The target is a DprA winged helix domain-containing protein from Hydrogenophaga, possibly a single domain of it.

Target sequence: MLYTKTPQAWSTLPHPDVLGREAHTVILMANGRRSLRELSLLIGSDVTDLAFELCESGYLQPAAPAAQEQLLNE

Starting nanobody (VHH), numbered sequentially along the chain: EVQLQASGGGFVQPGGSLRLSCAASGATFRVDGNGWFRQAPGKEREFVSAISNTGGITHYYADSVKGRFTISRDNSKNTVYLQMNSLRAEDTATYYCAWLLEDRSGLDYLYWGQGTQVTVSS

A model of the two together, with the target as the first chain:
Amino acid sequence: MLYTKTPQAWSTLPHPDVLGREAHTVILMANGRRSLRELSLLIGSDVTDLAFELCESGYLQPAAPAAQEQLLNE
Amino acid sequence: EVQLQASGGGFVQPGGSLRLSCAASGATFRVDGNGWFRQAPGKEREFVSAISNTGGITHYYADSVKGRFTISRDNSKNTVYLQMNSLRAEDTATYYCAWLLEDRSGLDYLYWGQGTQVTVSS
């Protein structure tokens, strides 16, 4: 399962102290292309439970398939 | 290594429109998202709008700007835009663009542009 940011997550990006450093880093790196295993390897600790908590709290959401790049053009 | 140039601010009457631009220059590995934030004097920087490059819904707006602001991106120009319509006095702020960029090591960083002032006043 891949995760991406919700609008609630975007609102926290300038304020890393609101959720704490590790949660902020998980949110920052949840780009819809990284597994929880990859996130854990990049961050240097197992973030599986934290990512689930962030999803339940409305900061992360499951990513749709990566066929959406065309929607970013003006 | 990457530089962000935001422009397009100015003075406008209530009900008016402005279009903000934010161009990126320099080496980038991958763009994971773009955002617009704003900061009024004495307030914290707040979220306005974002484009995510992956997954599901790709365009996000703060409740206060939904239906009035439109974020867009031109990949050929490395530029993100914010079209602001039906402007109100409470939209007065310095507007900052942000780019979420993946570096060569696969880590994401949030890069900020210089602010551009938007003033909505009679």

Every structure and outcome here is a computed prediction, and none comes from measurement.

## Mutant 1: position 54

What does p.Thr54Gly, in CDR2, do to the starting design?

Result: The mutant is a better predicted binder and becomes the running best. Thr54 lies against target Asn31 and Arg33 and hydrogen-bonds to the Asn31 backbone. Glycine gives these up and only grazes its neighbours, including target Thr4, Asn31 and Gly32. Relief of crowding, or a freer backbone, may outweigh the lost contacts.

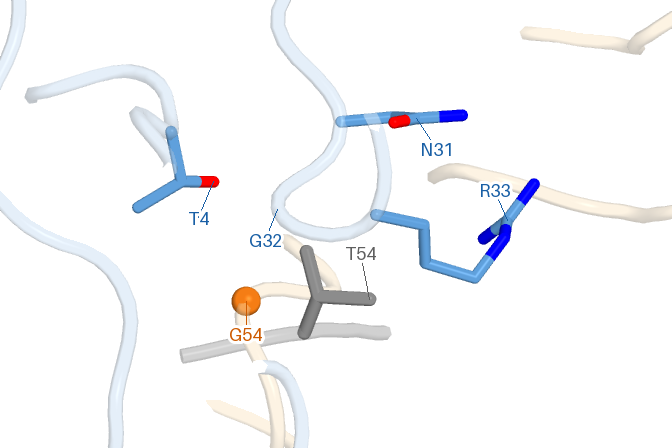
Close-up of p.Thr54Gly near target Thr4, Asn31, Gly32 and Arg33, with the old side chain in gray, the new in orange and target residues in blue. In every panel, a dashed line is a polar contact in that particular model; only those that persist from model to model count as bonds in the text.

## Mutant 2: positions 55 and 102

How does p.Gly55Trp/p.Glu102Ala, spanning CDR2 and CDR3, compare with the running best?

Result: The pair is predicted to weaken binding greatly and is dropped. Trp55 reaches target Ala67 and Leu71, where glycine makes little contact, but Ala102 cannot keep the glutamate's salt bridges to target Arg33 and Arg34. Binder Arg30 also loses its close contact with Arg33 and sits near the like-charged Arg34. Lost charge pairing is a plausible cause, though the bulky tryptophan may contribute.

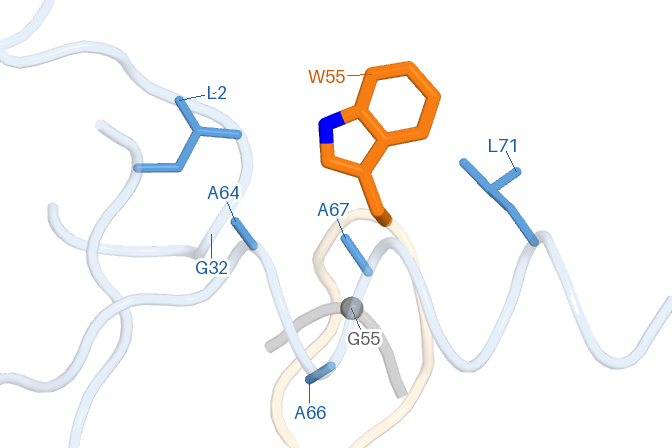
Close-up of p.Gly55Trp with target Ala64, Ala66, Ala67 and Leu71.

## Mutant 3: positions 108 and 109

What follows from p.Asp108Ser/p.Tyr109His in CDR3?

Result: Binding is predicted to strengthen, and both edits join the running best. Asp108 lies against target Leu28 and Met29 and forms a salt bridge with Arg34. Ser108 keeps the Met29 contact and hydrogen-bonds to Arg34 instead. Tyr109 skims Leu28, while His109 has no lasting contact. Elsewhere, binder Glu102 gains a hydrogen bond to target Asn31, and binder Arg45 meets target Pro14. A neutral serine may suit these hydrophobic neighbours better than an acid, but neither edit can be credited alone.

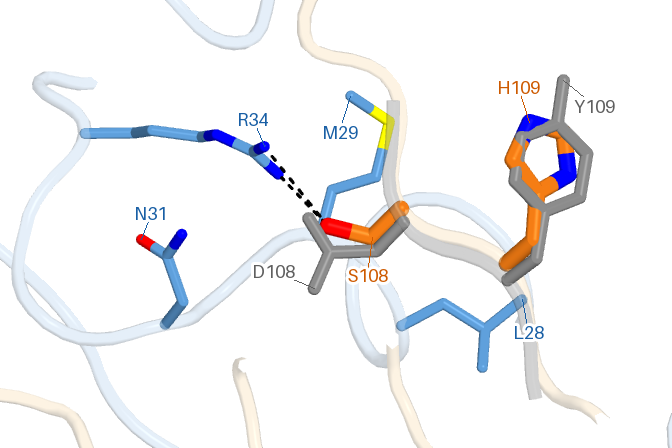
Close-up of p.Asp108Ser/p.Tyr109His with target Leu28, Met29, Asn31 and Arg34.

## Mutant 4: positions 100 and 102

How does CDR3 fare with p.Leu100Glu/p.Glu102Gln?

Result: This is a poorer predicted binder, so the running best stands. Leu100 rests against target Lys5 and Trp10, whereas Glu100 forms a salt bridge with Lys5 and touches Leu28. Gln102 loses the salt bridges to target Arg33 and Arg34 and the hydrogen bond to Asn31. The new charge pair may not repay those losses, and an acid beside Leu28 may carry its own cost.

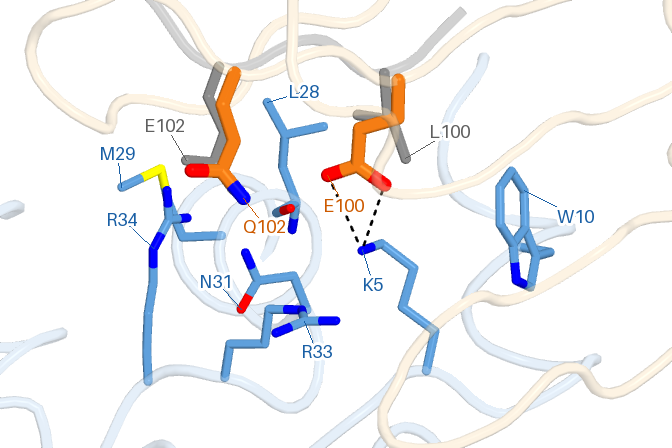
Close-up of p.Leu100Glu/p.Glu102Gln with target Lys5, Trp10, Leu28, Asn31, Arg33 and Arg34.

## Mutant 5: position 102

What happens with p.Glu102Ile on its own?

Result: The edit is predicted to weaken binding and is set aside. Isoleucine only brushes target Asn31 and Arg34, replacing neither the glutamate's hydrogen bond nor its salt bridges. As with alanine and glutamine here, binder Arg30 loses its close contact with target Arg33. This single edit supports the inference that the arginine-bearing loop favors a negative charge opposite it.

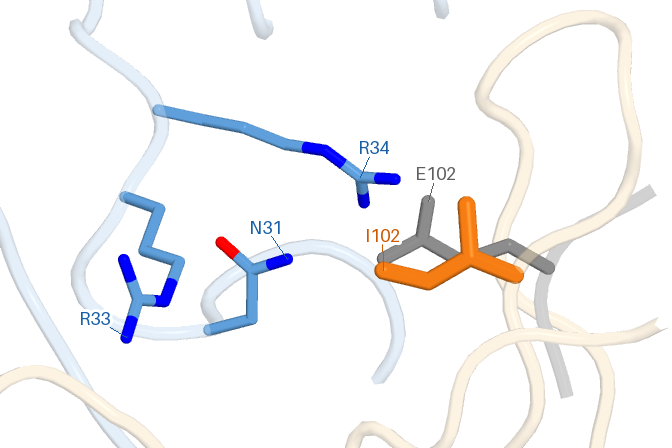
Close-up of p.Glu102Ile with target Asn31, Arg33 and Arg34.

## Mutant 6: position 54

What is the effect of p.Gly54His in CDR2?

Result: Histidine gives a poorer predicted binder, and glycine stays. His54 presses against target Gly32 and Arg33 and hydrogen-bonds to Arg33, where glycine makes only glancing contacts. As with threonine, more contact brings no benefit, suggesting that a side chain here disturbs the fit between the loops.

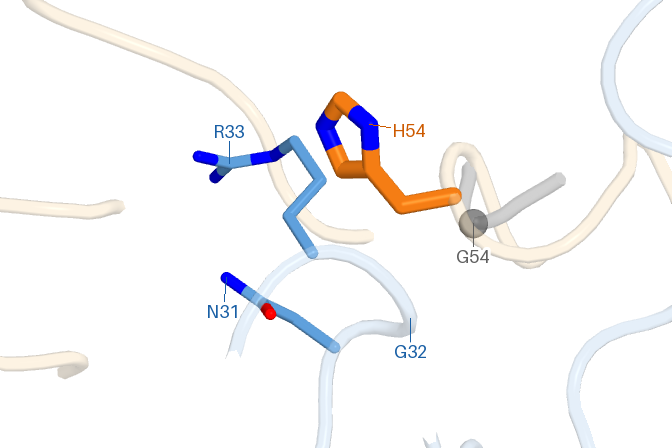
Close-up of p.Gly54His with target Asn31, Gly32 and Arg33.

## Mutant 7: position 106

Does p.Gly106Gln in CDR3 make a difference?

Result: Predicted binding is essentially unchanged, and the edit is not kept. Both residues hydrogen-bond to target Arg34 through their own backbone. That interaction needs no particular side chain, which probably explains the tolerance.

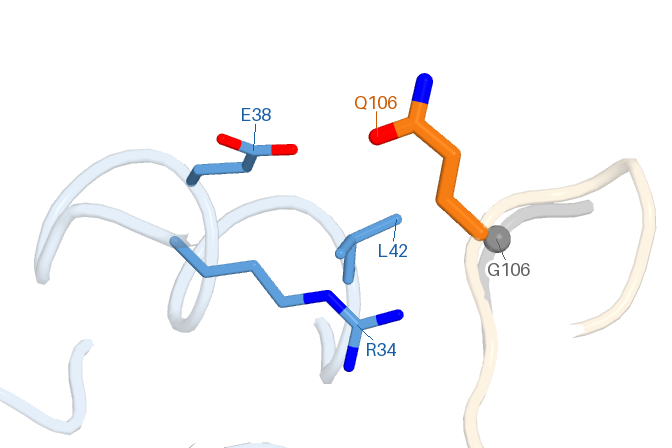
Close-up of p.Gly106Gln with target Arg34, Glu38 and Leu42.

## Mutant 8: position 35

How does the design respond to p.Gly35Asp in CDR1?

Result: The mutant is a poorer predicted binder and is discarded. Gly35 hardly reaches target Trp10, while aspartate sits against it. Binder Phe37 loses its own Trp10 contact, binder Arg45 loses target Pro14, and binder Asp32 loses its hydrogen bond to target Asn31. A charged group beside the aromatic ring probably unsettles the surrounding fit.

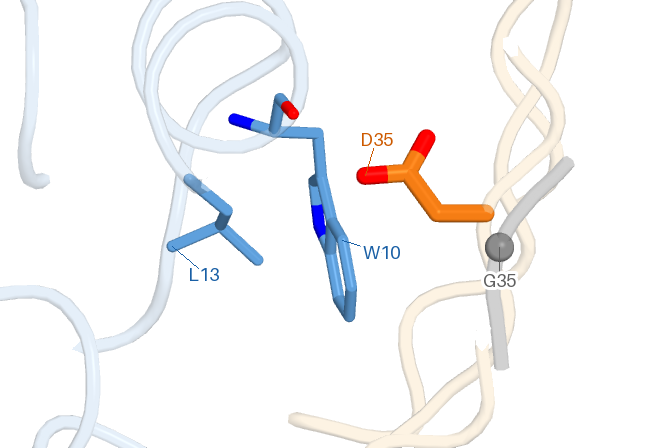
Close-up of p.Gly35Asp with target Trp10 and Leu13.

## Mutant 9: position 110

What does p.Leu110Val in CDR3 change?

Result: The mutant is neither a better nor a poorer predicted binder, so leucine stays. Leu110 spans the helical target residues Leu13 and Leu28. The shorter valine keeps only Leu28, but binder Leu100 and Trp112 now reach Leu13, which may compensate.

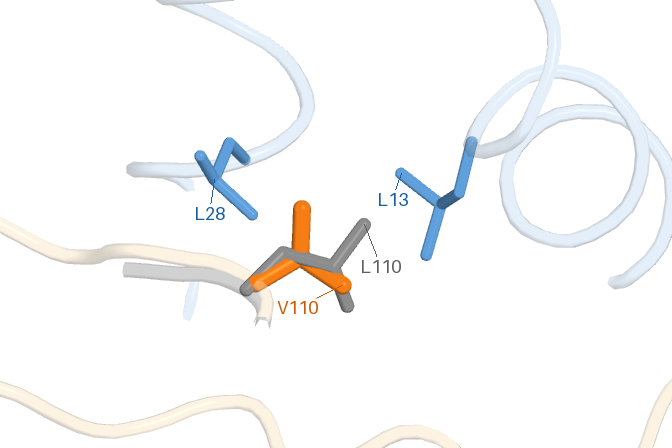
Close-up of p.Leu110Val with target Leu13 and Leu28.

## Mutant 10: position 110

And what about p.Leu110Phe at the same site?

Result: Phenylalanine is predicted to weaken binding sharply and is rejected. It keeps target Leu13 but loses Leu28, which binder Ser108 now touches, and binder Arg45 loses target Pro14. Valine also gives up a leucine contact without penalty, so the likelier problem is a large, rigid ring in a space suited to aliphatic side chains.

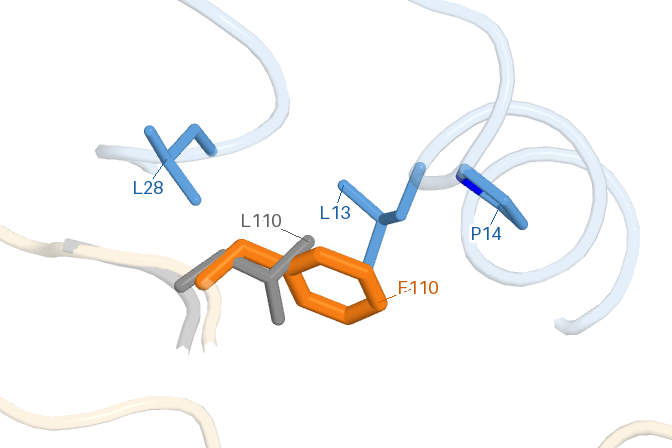
Close-up of p.Leu110Phe with target Leu13, Pro14 and Leu28.

## Mutant 11: position 54

How does p.Gly54Val compare with the running best?

Result: It is a much poorer predicted binder and goes no further. Valine sits firmly against target Asn31 and Gly32, which glycine only skims. Its branched side chain may crowd this loop or restrict the shape of CDR2.

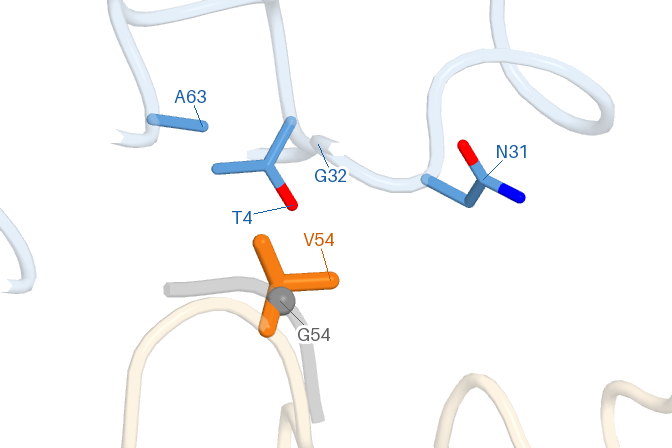
Close-up of p.Gly54Val with target Thr4, Asn31, Gly32 and Ala63.

## Mutant 12: position 54

What comes of p.Gly54Met, with its unbranched side chain?

Result: Binding is predicted to weaken greatly, and Gly54 remains. Methionine turns glycine's light contacts with target Thr4, Asn31 and Gly32 into close ones, and binder Ser108 picks up target Leu28. Threonine, histidine, valine and methionine all trail glycine, so the common problem appears to be having a side chain here, whether branched or not.

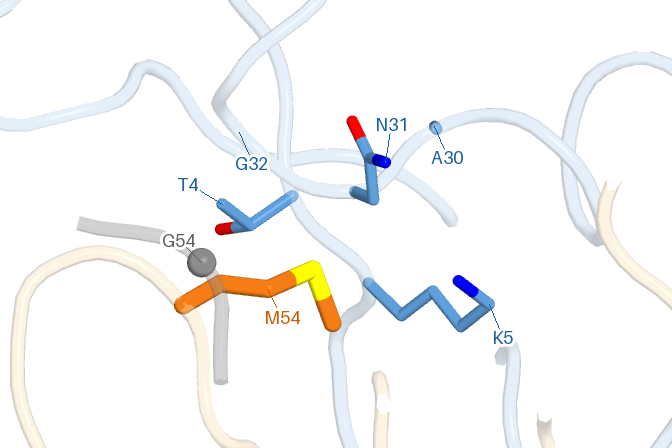
Close-up of p.Gly54Met with target Thr4, Lys5, Asn31 and Gly32.

## Mutant 13: position 52

What does p.Ser52Gln do in CDR2?

Result: The edit is predicted to strengthen binding and enters the running best. Ser52 scarcely reaches target Thr4. Glutamine hydrogen-bonds to Thr4, Trp10 and the backbone of Lys5, and also lies along Lys5. Its extra length and an amide that both donates and accepts hydrogen bonds seem well matched to the polar groups of this target strand and the nearby tryptophan.

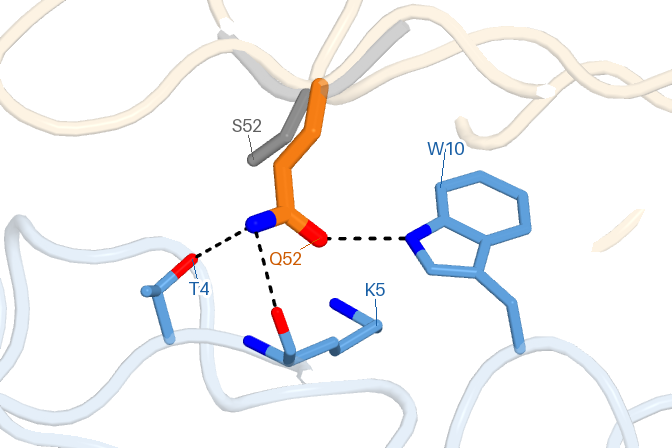
Close-up of p.Ser52Gln with target Thr4, Lys5 and Trp10.

## Mutant 14: position 53

Does p.Asn53Asp, next along CDR2, matter?

Result: Predicted binding stays about level, and asparagine is retained. Asn53 grazes target Asn31, while Asp53 grazes target Arg33 without forming a salt bridge. Merely placing an acid near an arginine appears to achieve little.

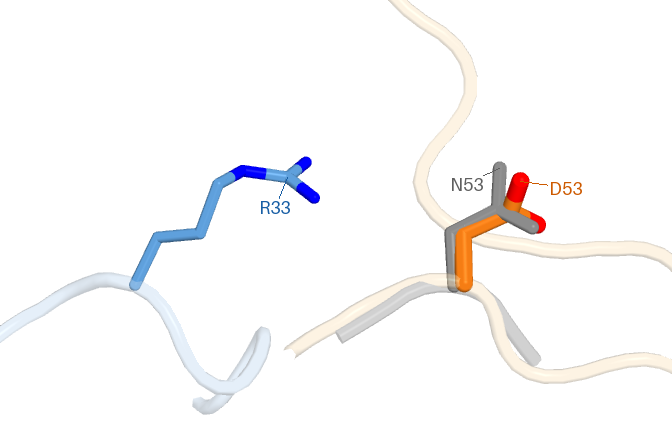
Close-up of p.Asn53Asp with target Arg33.

## Mutant 15: position 105

What is the outcome of p.Ser105Ala in CDR3?

Result: The mutant is a comparable predicted binder and is not adopted. Serine and alanine both make only marginal contact with target Leu42, so the hydroxyl seems to contribute little.

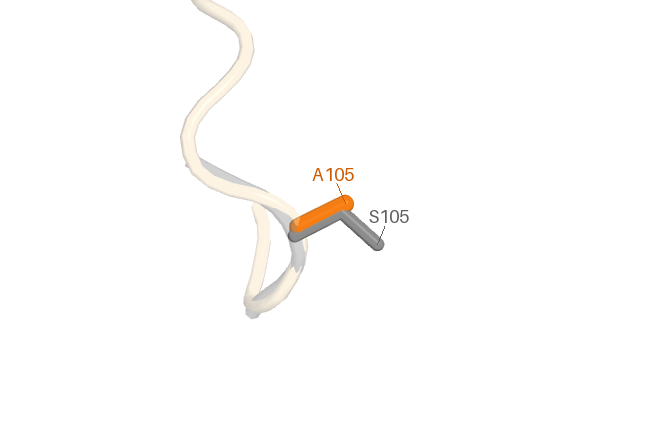
Close-up of p.Ser105Ala, with no target residue near enough to be drawn.

## Mutant 16: position 104

How does CDR3 take p.Arg104Pro?

Result: No real change in binding is predicted, and arginine stays. Neither residue holds a lasting contact with the target, and the loop apparently accommodates proline's constrained backbone.

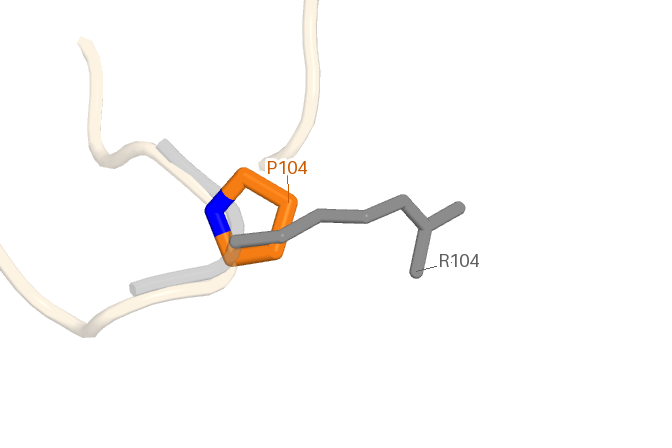
Close-up of p.Arg104Pro, with no target residue near enough to be drawn.

## Mutant 17: positions 32 and 100

What does p.Asp32Leu/p.Leu100Val, in CDR1 and CDR3, bring?

Result: The pair leaves predicted binding much the same and is not carried forward. Leu32 rests against target Asn31, as aspartate does. Position 100 trades leucine's contact with target Lys5 for valine's with Trp10 and Leu28. Binder Ser108 loses its hydrogen bond to target Arg34 but contacts Leu28 and bonds to its backbone. These exchanges may cancel, though the separate effects are unknown.

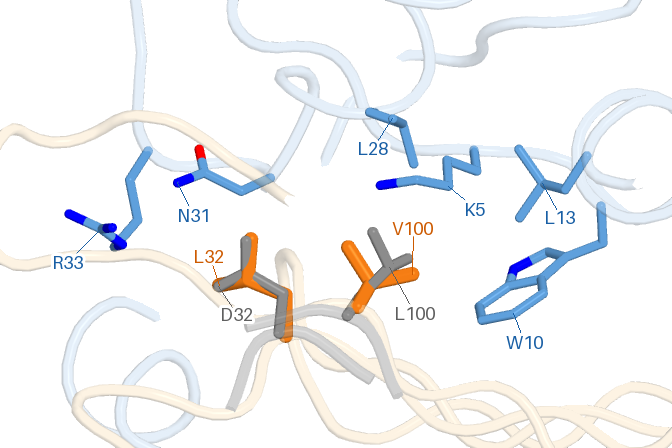
Close-up of p.Asp32Leu/p.Leu100Val with target Lys5, Trp10, Leu28 and Asn31.

## The overall best design

Mutant 13, carrying p.Ser52Gln/p.Thr54Gly/p.Asp108Ser/p.Tyr109His, is a far better predicted binder than the starting nanobody, and its interface is modelled with confidence.

Final sequence: EVQLQASGGGFVQPGGSLRLSCAASGATFRVDGNGWFRQAPGKEREFVSAIQNGGGITHYYADSVKGRFTISRDNSKNTVYLQMNSLRAEDTATYYCAWLLEDRSGLSHLYWGQGTQVTVSS

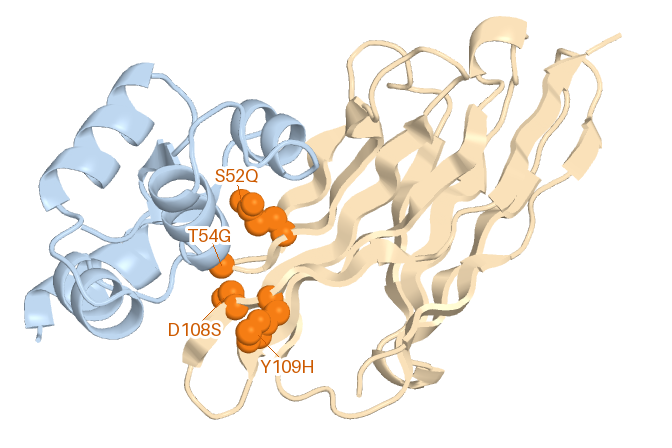
The whole final complex, with the target in pale blue, the binder in pale orange and side chains that differ from the start as orange spheres.

## What this target wants

Opposite the target's Asn31 to Arg34 loop, the predictions favor an acid at binder position 102 that reaches both arginines, with Arg34 also held by Ser108 and the backbone of residue 106. Serine at 108 is supported only together with His109. In CDR2, they favor glycine at 54 and a long polar side chain, glutamine, at 52 to bond with target Thr4, Lys5 and Trp10.

The modelled hydrophobic contacts rely on binder Leu107 against target Met29 and Leu42, and on a modest aliphatic residue at 110 beside target Leu13 and Leu28. Binder Phe37, Arg45, Phe47, Ala50, Tyr60 and Trp112, none of them varied here, cover the target from Pro7 to His15, especially Trp10 and Pro14.

Binder positions 53, 104, 105 and 106 tolerate the substitutions tried, without predicted gain. The predictions argue against a side chain at 54, loss of the charge at 102, aspartate at 35 and phenylalanine at 110.